Student: The target is an SH2 domain-containing protein from a starfish (Asteroidea), possibly just one domain of it: MAKEIPAWYFGKVTKDVAHERLAGTMSGTFLVRDNETSRGSYVISMNDNGMVVDYDIRKTGRTLKIRDRDFADLDALIGYYQKYPLDTITLDTPCSKEGMPSPPISPSWHK

The starting binder is a nanobody, numbered sequentially rather than by an antibody scheme: QVQLQESGGGLVQAGGSLRVSCAASGRTSDIYTTAWFRQAPGKEREFLAAMNRDGRTNYGDSVRGRFTISRDYAKNSVDLQLDGLRPEDTAVYYCAAVVDDSDGSGDSSTRYWGQGTQVTVSS

The two are predicted to dock like this:
Amino acid sequence: MAKEIPAWYFGKVTKDVAHERLAGTMSGTFLVRDNETSRGSYVISMNDNGMVVDYDIRKTGRTLKIRDRDFADLDALIGYYQKYPLDTITLDTPCSKEGMPSPPISPSWHK
Amino acid sequence: QVQLQESGGGLVQAGGSLRVSCAASGRTSDIYTTAWFRQAPGKEREFLAAMNRDGRTNYGDSVRGRFTISRDYAKNSVDLQLDGLRPEDTAVYYCAAVVDDSDGSGDSSTRYWGQGTQVTVSS
Repeated sequence: MAKEIPAWYFGKVTKDVAHERLAGTMSGTFLVRDNETSRGSYVISMNDNGMVVDYDIRKTGRTLKIRDRDFADLDALIGYYQKYPLDTITLDTPCSKEGMPSPPISPSWHK
Repeated sequence: QVQLQESGGGLVQAGGSLRVSCAASGRTSDIYTTAWFRQAPGKEREFLAAMNRDGRTNYGDSVRGRFTISRDYAKNSVDLQLDGLRPEDTAVYYCAAVVDDSDGSGDSSTRYWGQGTQVTVSS
């Protein structure tokens, strides 16, 4: 069975659009979007107690780096921060995709 | 760096109104969101309102319809108008700013907090 696109992966979504969707959501609501300028990198956008904040995920060789920690892939990274705080709080609830188009293509890690 | 200074707190009778202001200094062009919070003794910090750089706003459920966030261009501040005040609105009101790091170190946010301004609502 083909691996499903994660509920939290929004693909090519601008910072402004991500922040608009996260405004007014519950604390811990989050999404993952493509970095606008760096292929293979991503950004976590999250509502942290009313403020929408961003966390850069940089590609470093064959791994992904966020803050001071490296991960093998995006699923591992997100799974970790759903259990342990990213900065201040955990990643609790994927942001709703209602009214959003599907990503144009599957992310490379699902091919 | 960004520094935030709140002002406009004070003592007001129940049913009254008050305006608190947040003035930012330093690299203010990088501010993406300005937000207001409050914290009463023994309670967690509570989100009240936020305004992003596009002027879009959002409000906490407990204050929707009573508090209004706005930008004051004459004072170059982000203000929170507090209407219909009740004794349970007594708290320290804090300004916060989310700064967009666009200097090439990443897309990560940095947050700054003011020192707070006391609002006391008497019966």

Where do they meet?

Tutor: All structures and binding effects here are computed, not measured. The binder's CDR1 and CDR2 face a target helix carrying Lys15, Asp16, His19 and Glu20. CDR3 runs along the target's strand from Met51 to Asp56, reaching Arg33, Asp48 and Asp87, while framework aromatics help surround Met51.

Student: Is changing the binder's arginine 56 to tyrosine likely to hurt the interaction?

Tutor: Yes, it likely hurts a great deal. In CDR2, Arg56 forms a salt bridge with target Glu20, which neutral tyrosine cannot do. The variant has no reliable pose, so blaming the lost charge is an inference.

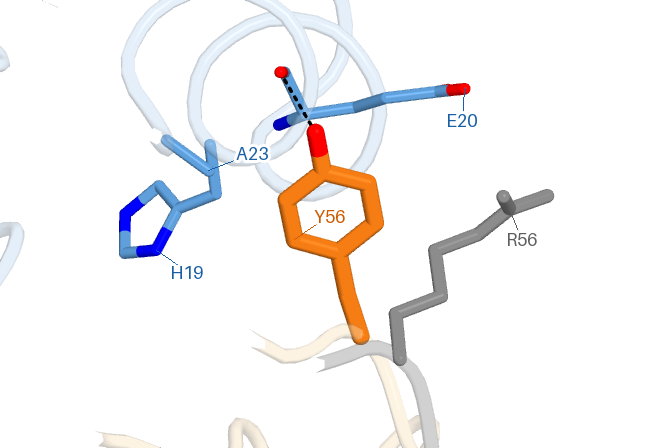
Arginine 56 to tyrosine near target His19, Glu20 and Ala23, with the old side chain gray, the new one orange and target residues blue. Here and below, any dashes link polar atoms that lie close in one sampled model; the text counts only contacts that most of the models share.

Student: With tyrosine 32 to histidine and aspartate 100 to phenylalanine, would binding suffer?

Tutor: Yes, predicted binding suffers badly. Tyr32 in CDR1 lies against target Lys15 and His19 and hydrogen-bonds to Asp16, while Asp100 in CDR3 pairs with Lys15. Phenylalanine cannot offer that charge, but no dependable complex emerges, and either replacement could be responsible.

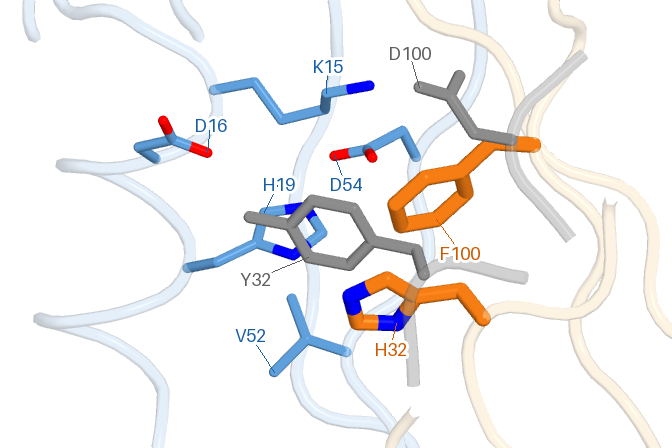
Tyrosine 32 to histidine and aspartate 100 to phenylalanine, near target Lys15, Asp16 and His19.

Student: Is the binder's aspartate 54 to asparagine bad news?

Tutor: No, it is predicted to be good news, and the variant becomes the current lead. Neither side chain holds a steady contact here, so contacts don't explain it. Removing a negative charge from CDR2 may suit the target's acidic Asp16 and Glu20.

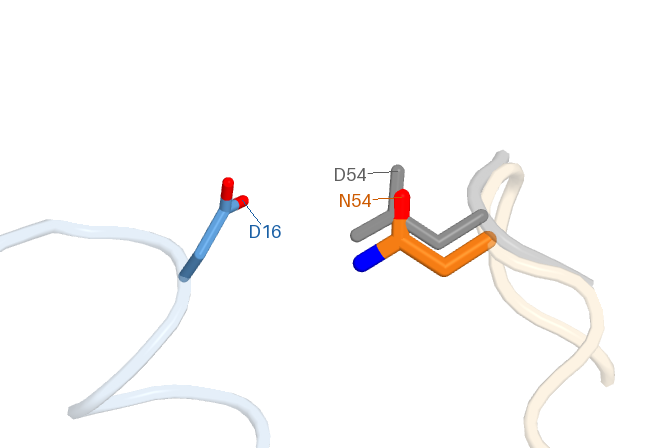
Binder aspartate 54 to asparagine, with target Asp16.

Student: Does tyrosine 32 to isoleucine strengthen or weaken binding?

Tutor: It is predicted to strengthen it, and is carried forward. Isoleucine keeps only the packing on target His19, and a few CDR3 contacts go. However, binder Ser102 and Asp107 now engage target Lys15, and binder Arg53 regains a salt bridge to Asp16. Removing the ring may free Lys15 for better partners.

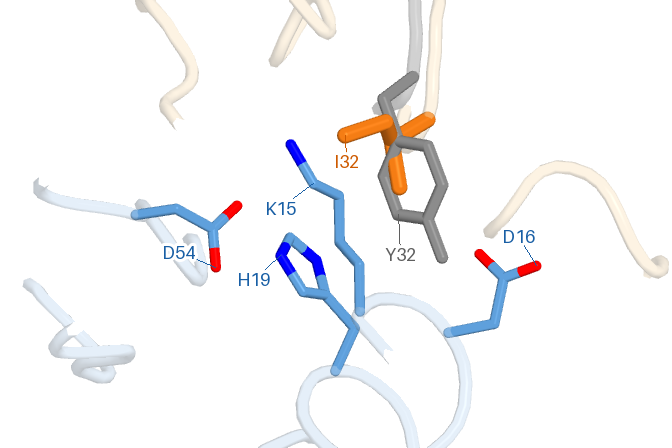
Tyrosine 32 to isoleucine, with target Lys15, Asp16 and His19.

Student: Relative to the current lead, would isoleucine 32 to valine raise or lower binding?

Tutor: It is expected to lower it sharply. One carbon shorter, valine loses steady contact with target His19, and binder Asp100 and Ser108 loosen around Lys15. The position seems to need enough reach to meet the histidine.

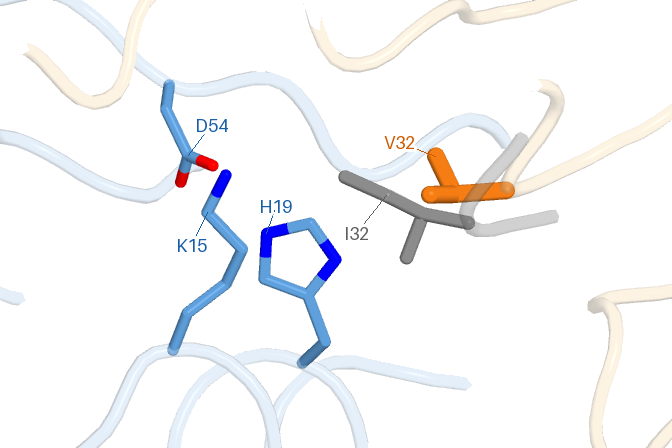
Isoleucine 32 to valine, with target Lys15 and His19.

Student: Alanine 97 to tyrosine with aspartate 107 to isoleucine: good idea or bad?

Tutor: Bad; predicted affinity drops steeply. In CDR3, position 97 only grazes target Met51 either way. Asp107 bridges target Lys15 and Arg33 and bonds to Asp56 through its backbone, whereas isoleucine merely rests on Tyr55. Losing those bonds is a plausible cause, though the tyrosine may contribute.

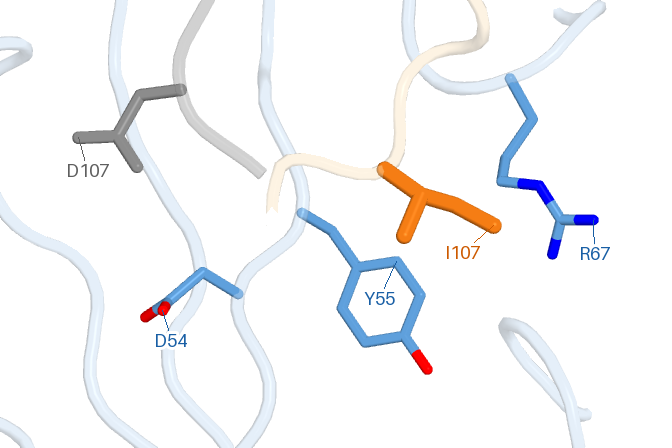
Aspartate 107 to isoleucine near target Asp54, Tyr55 and Arg67, with the old binder laid onto the new pose.

Student: Is isoleucine 32 to arginine likely to do harm?

Tutor: Yes, considerable harm is predicted. Arginine reaches target His19 but brings positive charge next to Lys15, and binder Arg53 loses its bridge to Asp16. Repulsion probably outweighs the packing.

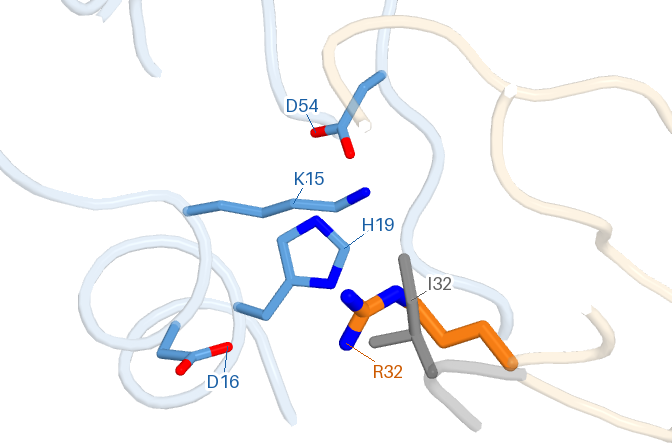
Isoleucine 32 to arginine, with target Lys15, Asp16 and His19.

Student: Would binding suffer with serine 109 to glutamine?

Tutor: Yes, heavily, in the prediction. Ser109 in CDR3 pairs backbone to backbone with target Asp54 and makes further hydrogen bonds to it. Longer glutamine may not reproduce that close fit, but it gives no trustworthy pose to inspect.

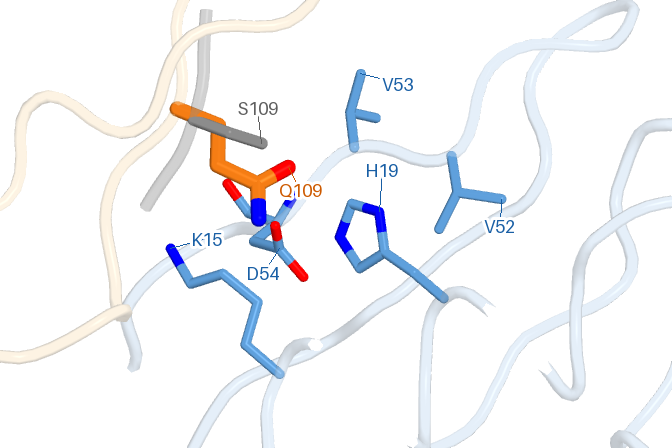
Serine 109 to glutamine, laid onto the earlier design's pose, near target Val52, Val53 and Asp54.

Student: Is aspartate 107 to serine bad news?

Tutor: Yes, very bad news for predicted binding. Serine keeps a backbone pairing with target Asp56 but loses the salt bridges to Lys15 and Arg33. This lone replacement suggests the negative charge matters, even with target Asp54 close by.

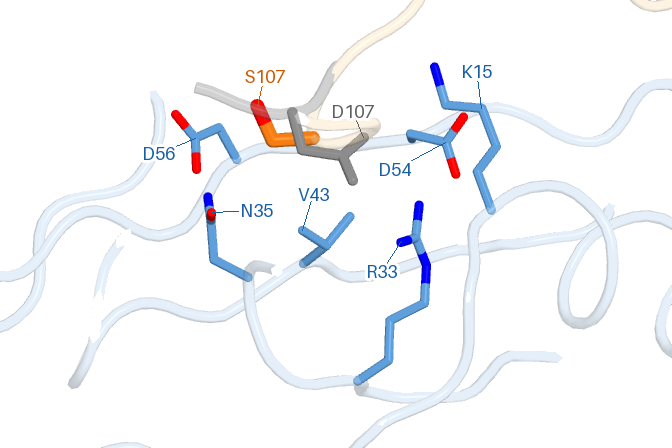
Aspartate 107 to serine, with target Lys15, Arg33, Asp54 and Asp56.

Student: Do glycine 106 to serine and serine 109 to threonine strengthen or weaken binding?

Tutor: Together they are predicted to strengthen it, and both enter the current lead. Position 106 still only brushes the target. Threonine keeps the bonds to target Asp54's backbone, though not the one to its side chain. Binder Ser105 gains a hydrogen bond to target Thr37, and binder Arg111 one to Tyr55, while two contacts with the helix go. Both replacements may stiffen CDR3, but neither can be credited alone.

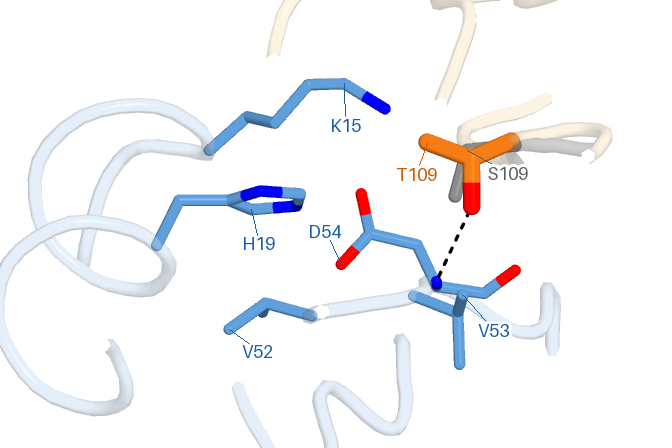
Serine 109 to threonine, with target Val52, Val53 and Asp54.

Student: Would arginine 53 to histidine with threonine 109 to arginine raise or lower binding?

Tutor: Lower it, by prediction. Histidine gives up the CDR2 salt bridge to target Asp16. Arg109 keeps the backbone pairing with target Asp54 and reaches His19, but the binder shifts, parting its Ile32 from His19 and its Asn54 from Glu20. The new contacts apparently fail to compensate.

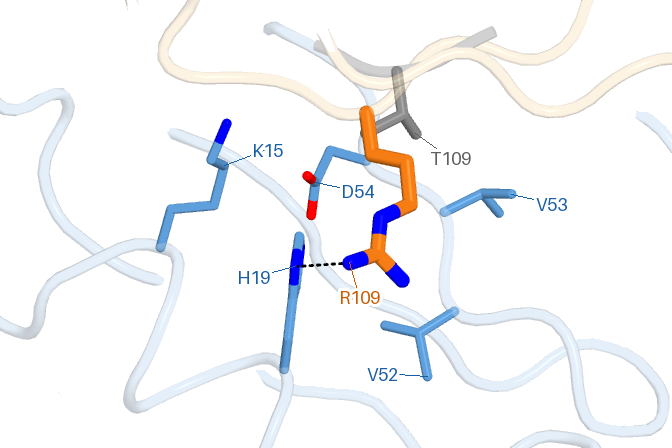
Threonine 109 to arginine, with target Lys15, His19 and Asp54.

Student: Arginine 111 to glutamine: good idea or bad?

Tutor: Bad; computed affinity falls a long way. Glutamine still lies against target Met51 and Val53, but loses arginine's salt bridges to Asp48 and Asp87 and its hydrogen bond to Tyr55. Packing alone seems insufficient at this CDR3 position.

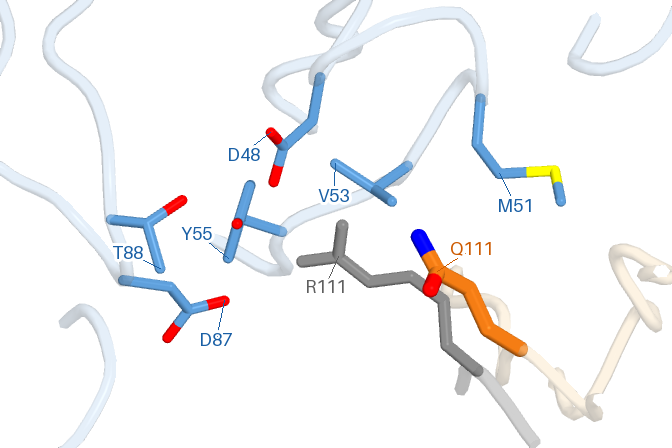
Arginine 111 to glutamine, with target Asp48, Met51, Val53, Tyr55 and Asp87.

Student: Are asparagine 58 to tyrosine and aspartate 107 to histidine likely to hurt?

Tutor: Yes, they are expected to hurt greatly. In CDR2, tyrosine extends the contact with target Gly24 to Ala23. Histidine bonds to target Asn35 but forfeits the bridges to Lys15 and Arg33. That echoes the serine variant at 107, although the tyrosine's share is unknown.

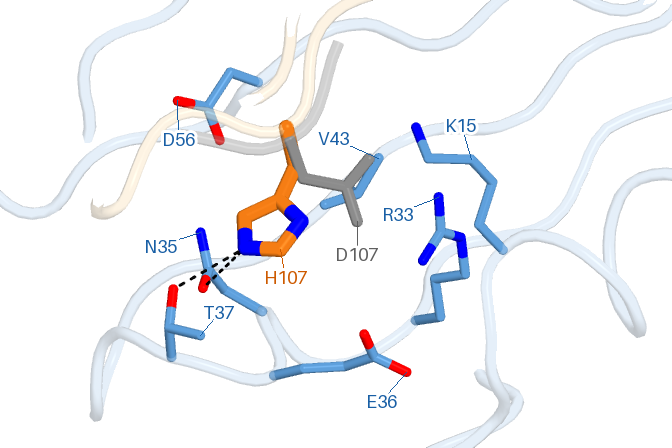
Aspartate 107 to histidine, with target Lys15, Arg33, Asn35 and Val43.

Student: With asparagine 58 to aspartate and threonine 109 to valine, would binding suffer?

Tutor: Yes, modelled binding suffers severely. The first puts a charge where Asn58 touches target Gly24. The second keeps threonine's shape but removes its hydroxyl beside target Asp54. With no convincing pose, their effects can't be separated.

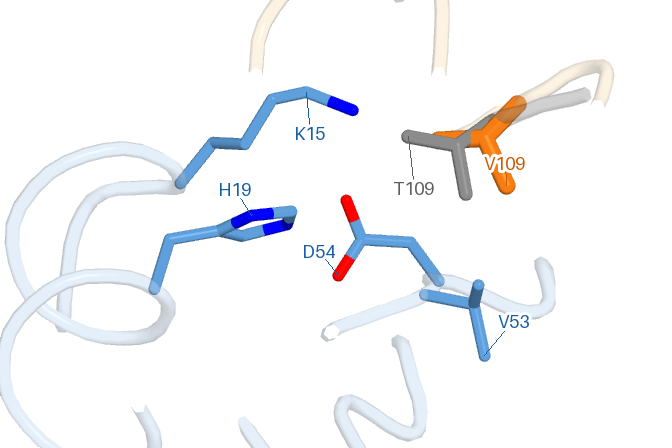
Threonine 109 to valine, laid onto the earlier design's pose, near target Val53 and Asp54.

Student: Is serine 106 to threonine with aspartate 107 to alanine bad news?

Tutor: Yes, the predicted loss is large. Thr106 gains contacts with target Asp56 and Arg58, and Ala107 still touches Val43. But the bridges to target Lys15 and Arg33 vanish, as does binder Thr109's backbone pairing with Asp54. The missing charge is again the likeliest cause.

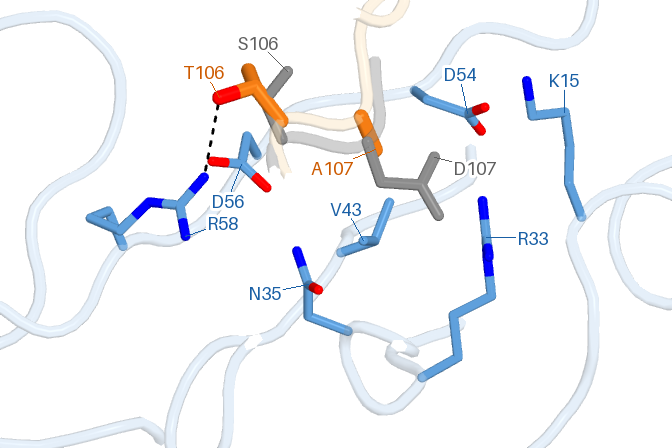
Aspartate 107 to alanine and serine 106 to threonine, with target Lys15, Arg33, Asp56 and Arg58.

Student: Does threonine 109 to glycine strengthen or weaken binding?

Tutor: It is predicted to weaken it greatly, leaving no well-defined pose. Glycine could still make backbone bonds to target Asp54, so the side chain probably matters for packing or for holding the loop's shape.

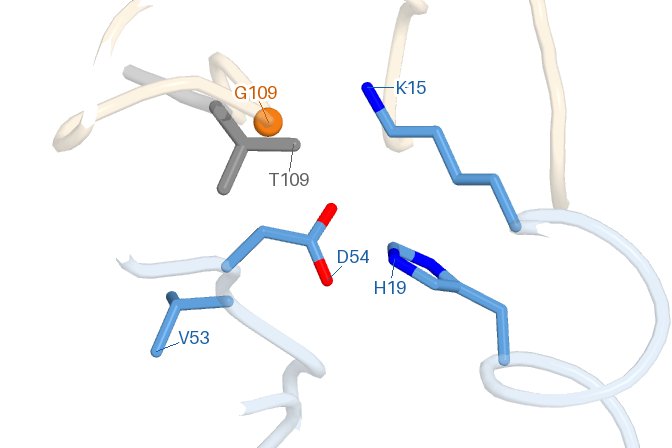
Threonine 109 to glycine, with target Val53 and Asp54.

Student: Which design comes out best?

Tutor: The one carrying tyrosine 32 to isoleucine, aspartate 54 to asparagine, glycine 106 to serine and serine 109 to threonine. It is predicted to bind far better than the start, with a confidently modelled interface: QVQLQESGGGLVQAGGSLRVSCAASGRTSDIITTAWFRQAPGKEREFLAAMNRNGRTNYGDSVRGRFTISRDYAKNSVDLQLDGLRPEDTAVYYCAAVVDDSDGSSDSTTRYWGQGTQVTVSS

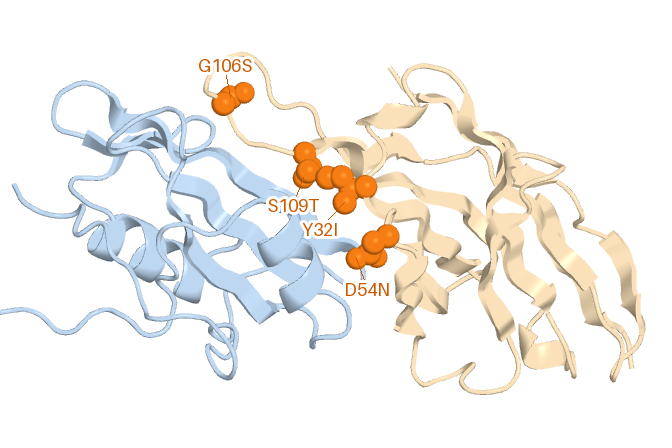
The final complex, with the target pale blue, the binder pale orange and the side chains that differ from the start as orange spheres.

Student: So what does this target want from a binder?

Tutor: The predictions favor matched charges: binder Asp107 between target Lys15 and Arg33, Arg111 against Asp48 and Asp87, and Arg56 against Glu20. Binder Arg53 and Asp100 also pair with Asp16 and Lys15, though neither is replaced alone.

They favor isoleucine at binder position 32 to reach target His19, neutral asparagine at 54 near Glu20, and a small hydroxyl-bearing residue at 109 along target Asp54, best as threonine alongside Ser106. Binder Phe37, Val98 and Trp113 supply hydrophobic packing around target Met51, though their alternatives are unexplored.

They disfavor neutralizing binder positions 56, 107 or 111, shortening 32 or making it positive, and putting glycine or a long side chain at 109.